Target, cell division protein ZapC from Paraglaciecola: MSDWYWFSENRQLMLSMGEEWQCTTAYGQQQIIDLPKSQQLFNLSDMECYLLLAEHLVASGGQFSDAQLTHILINATAATMFHKPVSPKSWFLDEIESFGFHHRLARVVNKFNTGVVLVLTDEHNLATCMLISSKLQLNENKFLRQFDLIKLAKNRLEPLLAETSSQLTA

Starting antibody Fv, with heavy (HC) and light (LC) chains each numbered sequentially: VH: QVQLVQSGAEVKKPGASVKVSCKAFGYTFIYSPIHWVRQAPGQGLEWVGWILPKLGYARYAQKFQGRVTMTRDTSISTAYMELSRLRSDDTAVYYCARGSSPSLFFLGAYWGQGTMVTVSS VL: DIQMTQSPSSVSASVGDRVTIACQASQSISSSLNWYQQRPGKAPQLLIYKASRLQSGVPSRFSGSGSGTDFTLTINSLQPEDFATYYCQQNNLLPLTFGGGTKLEIK

Predicted structure:
């Protein structure tokens, strides 16, 4: 872990993961508060976030490959540490009667489709979530791509049970 | 120098339980899972399960579900595997191993020396 | 669960020989495959990770290749210390699973 660092390339946030590994995050200059101007160490706070989210993903019972864990965790850590605040957009999704999340995972639903989100932050009645399924149609003209953020009232989140976690995609 | 040191050999009767320890040295214990893998005499390797030490979540191979419990004590950098209702076919060497794949979580180079558990009437 | 089929189960060879061991996964594991060497009474020792990457301290006579479902470990110019059992292990999805092993014996 001692040689992991954040950097920027072509206005995208990147993580170097040692000698030969690097990952391009989903976030560029428009989404990030301050892109690193040079190498920025993956510090203790980054590692705390990474490990906490990893333990939740693993505990969920979902079947994640090593590559899926890597991409989800790096993007979730990057979003938590660097992403600009997003505005609430609950009206795109249906209300859930028995709402909540399980190991920071939840399903979201509207008339077009369903998606799976990872809860990054948990406020009083709002949660900032990252889409971990491949695409979420919001309406006829708008959609979220994998790793896009959406801030939601918690009554839009349906707990994702262990049996259904196998439907998750990278 | 990463090192995993396991507790000594155990001899048990059928129906008993065994608890094997694995003490970690040379790295920050909570940053990597501990996997448990066993090997019956003259046979291959079989994954038993793992524990993620920060929050203590564990996951087990289906055949051990209900008989194995994995725990840890972060204050002494030690992981534990307890196997209950022992049978003669649980006779094996039990290894702990540190996660070190690209995600940091799957198997790599760092294994304990093994603990022989013998179950005989 | 991903099944790992390893062949041959044993091979007799002489010092200096070239030995090839095959490993096949029941579904794609991309390049997430480890090879281990195990001597009697010892823990497995990692030789190759990510299908083809040589672990630090491992002699260059060991090499790995393959991706997807078919993988190969090759030992060029076999040395006396190479007589051991070799295991492949898929490192892609839980539960992690191992091949049945290949015992390399002196001829």

All structures and outcomes described here are computed predictions, not experimental measurements.

## Step 1

HC p.Ile30Trp + HC p.Ser103Val ranks lower than the starting design. HC Ser103 hydrogen-bonds to target Asp66 and, through its backbone, also to Tyr50 and Thr70 (residues without HC or LC are the target's). Valine trades these bonds for contact with Trp4, a plausible cost. HC Trp30, like the isoleucine, only grazes Leu51.

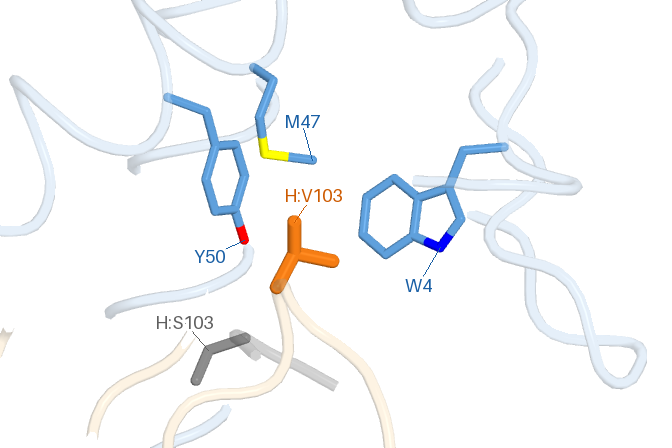
HC p.Ser103Val near target Trp4, Met47 and Tyr50, with the old binder overlaid on the new pose (old side chain gray, new orange, target blue). In every panel, a dashed line is a polar contact in that particular model; the discussion ignores those that don't recur across predictions.

## Step 2

HC p.Leu52Ile + HC p.Pro102Phe + HC p.Phe105Leu ranks far lower. Originally, HC Leu52 rests on Glu55 and Val58, HC Pro102 on Trp21, and HC Phe105 on Tyr50, Leu51, Ala54 and Leu73. Leucine may cover that last, hydrophobic patch less well, but the variant has no reliable pose and no change is isolated.

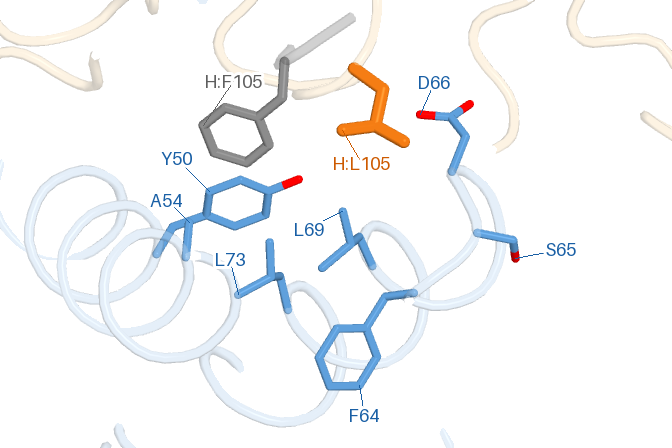
HC p.Phe105Leu among target Tyr50, Ala54, Leu69 and Leu73.

## Step 3

With HC p.Leu52Lys + HC p.Ser103Thr + LC p.Leu93Thr, the design ranks far lower and cannot be placed confidently. Lysine puts a charge where leucine met Val58, and LC Thr93 offers less nonpolar surface to Phe64 and Ser65. HC Thr103 keeps a hydroxyl, but its methyl group might crowd the bonds around Asp66.

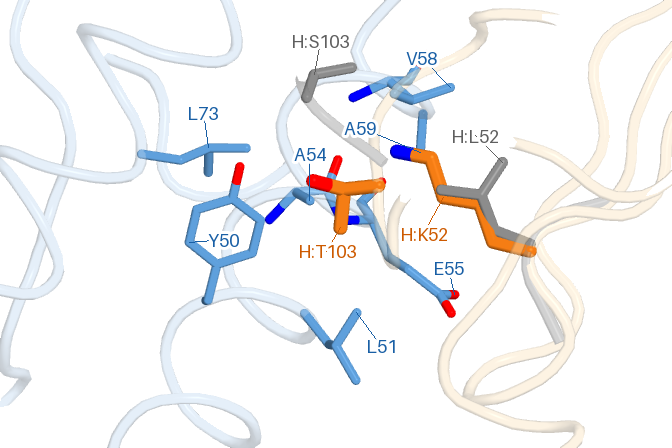
HC p.Ser103Thr + HC p.Leu52Lys overlaid on the earlier pose, with target Tyr50, Glu55 and Val58.

## Step 4

HC p.Ser101Thr + HC p.Leu104Ile ranks about level with the start and is not kept. HC Thr101 exchanges a hydrogen bond to Asp66 for contact with Trp4, while HC residue 104 moves from Trp4 to Leu69. HC Pro102 gains packing against Trp4 and Met17, perhaps offset by the backbone bonds that HC Ser103 loses.

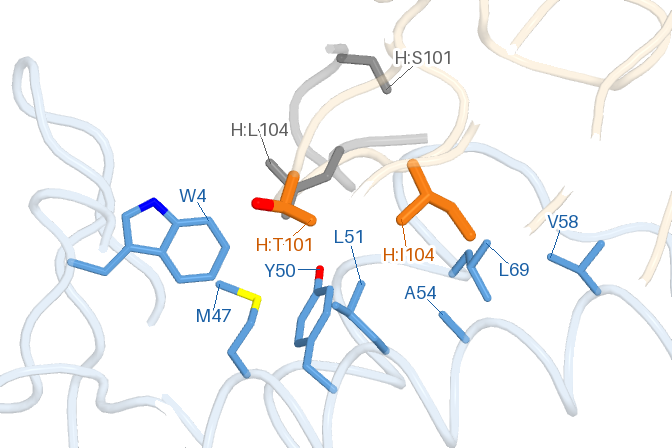
HC p.Leu104Ile + HC p.Ser101Thr with target Trp4, Tyr50 and Leu69.

## Step 5

HC p.Ile30Gln + HC p.Leu55Ile + HC p.Ser103Pro ranks far lower, with no dependable pose. Proline has neither a hydroxyl nor a backbone NH, so it probably cannot reproduce the serine's bonding to Tyr50, Asp66 and Thr70. The other changes, beside Leu51 and Glu55, may also contribute.

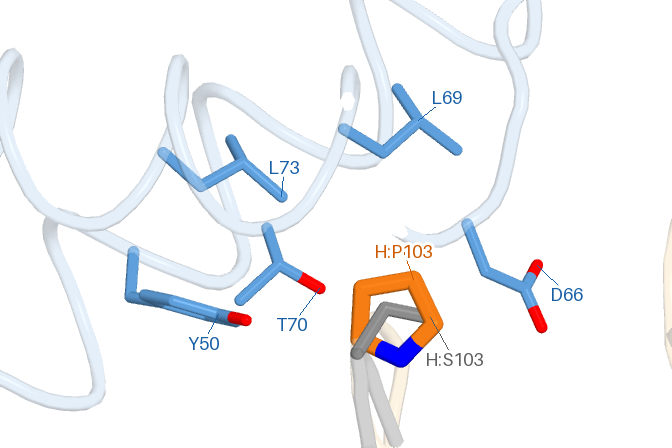
HC p.Ser103Pro with target Tyr50, Asp66 and Thr70.

## Step 6

The combination HC p.Tyr57Phe + HC p.Phe106Ile + LC p.Asn92Tyr ranks far lower. Beforehand, HC Tyr57 lies against target Glu55, Ala59 and His103, HC Phe106 touches Asp66 and Leu69, and LC Asn92 bonds backbone to backbone with Asp66. Disturbing the surroundings of Asp66 could be responsible, although the new pose is too uncertain to tell.

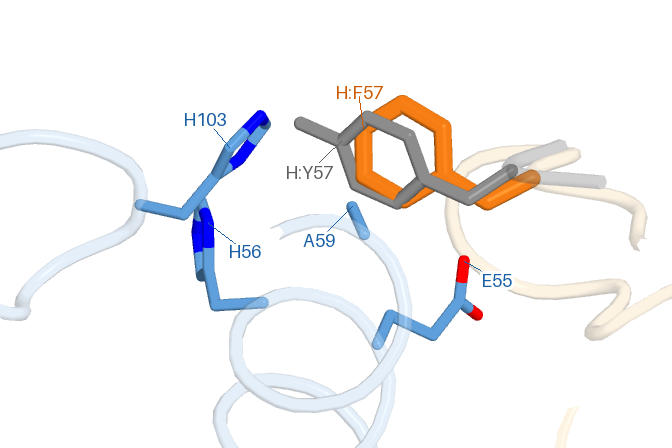
HC p.Tyr57Phe with target Glu55, Ala59 and His103.

## Step 7

HC p.Arg59Glu + LC p.Arg53Tyr leaves the rank essentially unchanged and is set aside. The pose differs: HC residue 59 leaves Gly61 and Gly62 to bond with the Met1 backbone, and LC residue 53 loses its Glu20 salt bridge and Trp21 contact. Neither arginine appears indispensable, though the altered pose complicates the comparison.

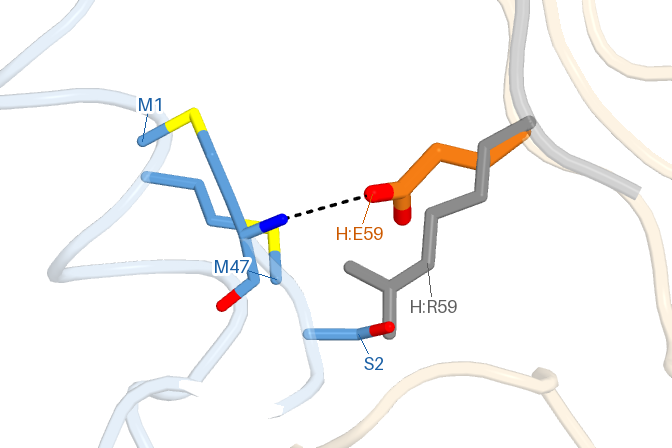
HC p.Arg59Glu near target Met1, Ser2 and Met47, with the old binder overlaid on the new pose.

## Step 8

HC p.Tyr31Phe + HC p.Ser101Pro + HC p.Pro102Phe ranks higher and becomes the running best. Where HC Pro102 touched only Trp21, phenylalanine nestles among Trp4, Leu15, Met17, Phe42, Met47, Tyr50 and Ile74, and its backbone bonds to Thr70. HC Pro101 gives up the serine's Asp66 bond for packing against Trp4 and Met47 and a backbone bond to Tyr50. HC Phe31 adds Leu44 to the Met47 and Leu51 contacts.

Burying an aromatic ring in this hydrophobic pocket is a likely benefit, but the changes share the credit. The same phenylalanine appears in step 2, so its value may depend on its neighbours.

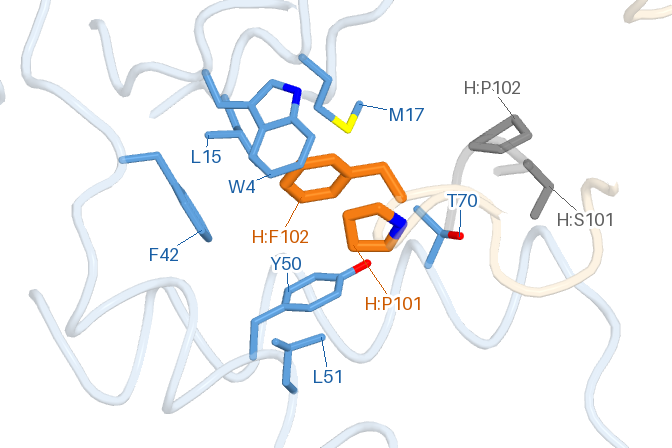
HC p.Pro102Phe + HC p.Ser101Pro with target Trp4, Leu15, Met17, Phe42 and Tyr50.

## Step 9

HC p.Lys54Asn + HC p.Leu55Ser + HC p.Ser103His ranks lower than the new running best. HC Asn54 loses the lysine's Glu48 salt bridge and Leu51 packing, and its loop sheds backbone bonds to Glu55, although HC Ser55 still touches that residue. HC His103 keeps a bond to Asp66 and adds contact with Thr70, so the visible losses cluster in HC residues 54 to 57.

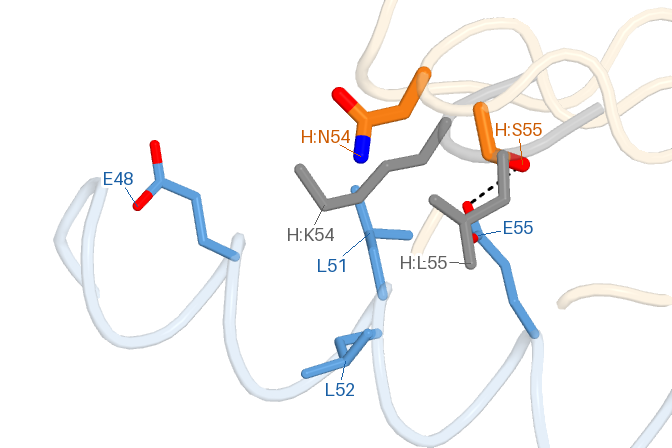
HC p.Lys54Asn + HC p.Leu55Ser with target Glu48, Leu51 and Glu55.

## Step 10

HC p.Leu52Ile + HC p.Leu55Ser ranks about the same and is not carried forward. HC Ser55 hydrogen-bonds to Glu55 as neighbouring backbone bonds to it disappear. HC Ile52 merely brushes Glu55, whereas leucine packed against both Glu55 and Val58. Gains and losses may cancel.

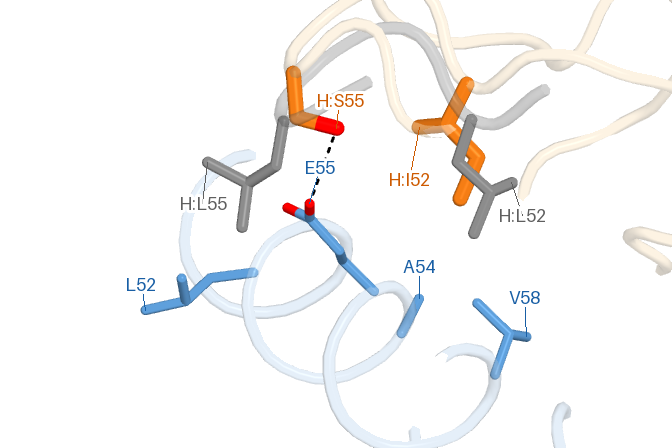
HC p.Leu52Ile + HC p.Leu55Ser with target Glu55 and Val58.

## Step 11

HC p.Gly56Pro + LC p.Asn92Pro ranks far lower and yields no trustworthy pose. Both original residues bond through their backbones, HC Gly56 to Glu55 and LC Asn92 to Asp66. Proline removes the amide hydrogen and restricts backbone geometry, which could disrupt either site.

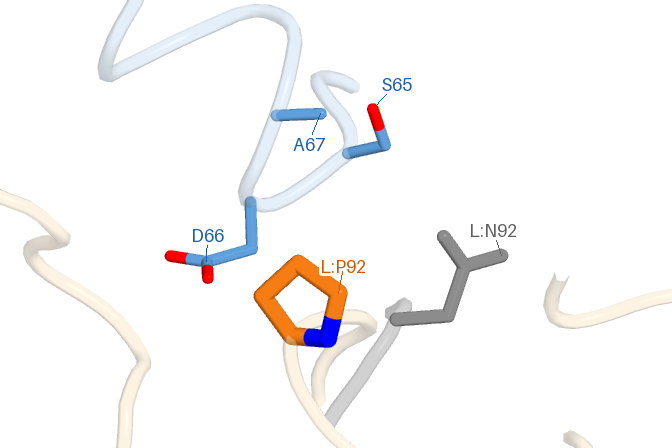
LC p.Asn92Pro overlaid on the earlier pose, with target Ser65, Asp66 and Ala67.

## Step 12

With HC p.Ser103Lys + HC p.Phe105Trp, the design ranks lower. Lysine replaces the serine's hydrogen bond to Asp66 with a salt bridge and touches Trp21 and Thr70. HC Phe105, which by now lies against Ser65, Asp66 and Leu69, gives way to a tryptophan that reaches Val58 and Phe64 but lacks the backbone bond to Asp66. The added bulk may shift the binder, since HC Lys54 loses Leu51 and HC Gly56 and HC Tyr57 lose their bonds to Glu55.

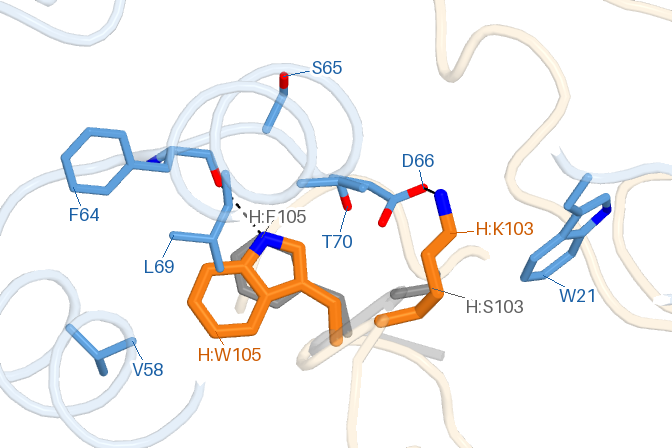
HC p.Phe105Trp + HC p.Ser103Lys with target Trp21, Val58, Phe64 and Asp66.

## Step 13

HC p.Leu52His + HC p.Ser103Asn ranks far lower. A polar ring replaces the leucine against Glu55 and Val58, and a longer amide replaces the hydroxyl bonded to Asp66. Either could fit poorly, but no reliable pose is available to distinguish them.

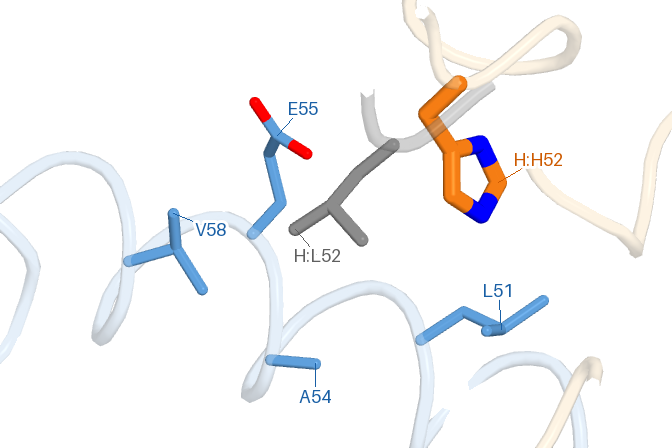
HC p.Leu52His with target Leu51, Ala54, Glu55 and Val58.

## Step 14

HC p.Leu55Ser alone ranks higher and is kept. Leucine's packing and backbone bond to Glu55 become a side-chain hydrogen bond, suggesting that a small hydroxyl suits this carboxylate better. HC Tyr57 gains a bond to the Val58 backbone, although some nearby packing and the HC Lys54 backbone bond to Glu55 are lost. Comparison with step 10 implies that HC p.Leu52Ile cancels the benefit.

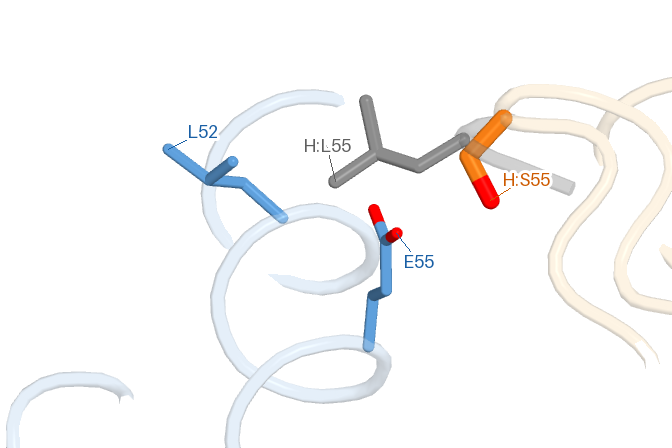
HC p.Leu55Ser with target Leu52 and Glu55.

## Step 15

HC p.Lys54Arg + HC p.Phe102Trp + HC p.Ser103Met ranks lower than the running best. Arginine keeps the Leu51 contact and adds salt bridges to Glu48 and Glu55. However, HC Trp102 loses Leu15, Met17, Trp21 and Tyr50 while gaining Met47, and HC Met103 forfeits the Asp66 hydrogen bond. Poorer pocket filling and the missing hydroxyl plausibly outweigh the new charge pairs.

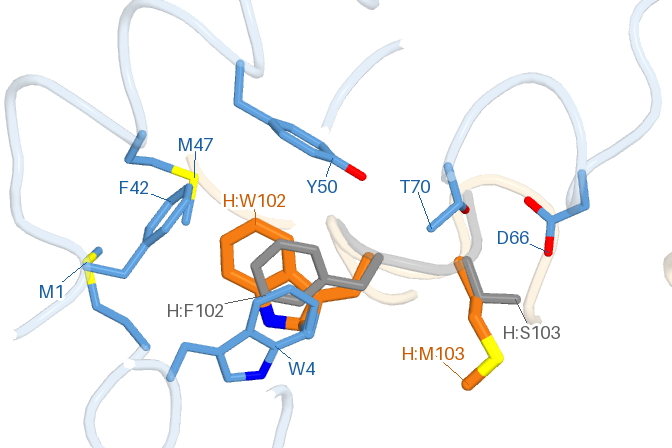
HC p.Phe102Trp + HC p.Ser103Met with target Trp4, Phe42, Tyr50 and Asp66.

## Step 16

HC p.Ser32His + HC p.Ser100Asn ranks higher and is adopted. Neither serine contacts the target steadily, whereas HC His32 reaches Trp4, perhaps extending the packing at the pocket's edge. HC Asn100 makes no stable contact, so any contribution from it is unexplained, and the two changes are not tested apart.

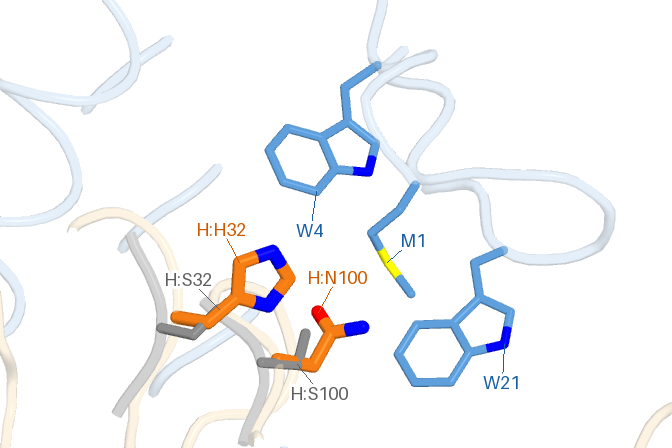
HC p.Ser32His + HC p.Ser100Asn with target Met1, Trp4 and Trp21.

## Final design

The best design overall ranks far higher than the start and carries HC p.Tyr31Phe + HC p.Ser32His + HC p.Leu55Ser + HC p.Ser100Asn + HC p.Ser101Pro + HC p.Pro102Phe.

Its sequence: VH: QVQLVQSGAEVKKPGASVKVSCKAFGYTFIFHPIHWVRQAPGQGLEWVGWILPKSGYARYAQKFQGRVTMTRDTSISTAYMELSRLRSDDTAVYYCARGNPFSLFFLGAYWGQGTMVTVSS VL: DIQMTQSPSSVSASVGDRVTIACQASQSISSSLNWYQQRPGKAPQLLIYKASRLQSGVPSRFSGSGSGTDFTLTINSLQPEDFATYYCQQNNLLPLTFGGGTKLEIK

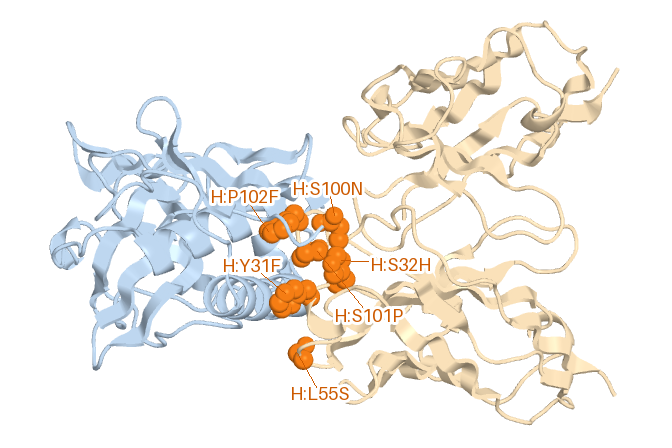
The final complex, with the target pale blue, the binder pale orange and side chains that differ from the start as orange spheres.

The predictions favor a hydrophobic anchor flanked by small hydrogen-bonding residues. HC Phe102 fills the pocket of target Trp4, Leu15, Met17, Phe42, Tyr50 and Ile74, while the rings of HC Pro101, HC Phe31 and HC His32 together cover Trp4, Leu44 and Met47. Target Asp66 is met by HC Ser103, LC Asn91 and the backbones of HC Leu104, HC Phe105 and LC Asn92. At target Glu55, the preferred partners are HC Ser55 for hydrogen bonding and HC Leu52 for packing.

The predictions disfavor replacing HC Ser103 or HC Phe105, enlarging HC Phe102 to tryptophan, making HC residue 52 polar, and placing proline at HC residue 56 or LC residue 92, although each of these cautions rests on combined changes. Added salt bridges do not appear to compensate for lost packing and hydrogen bonds.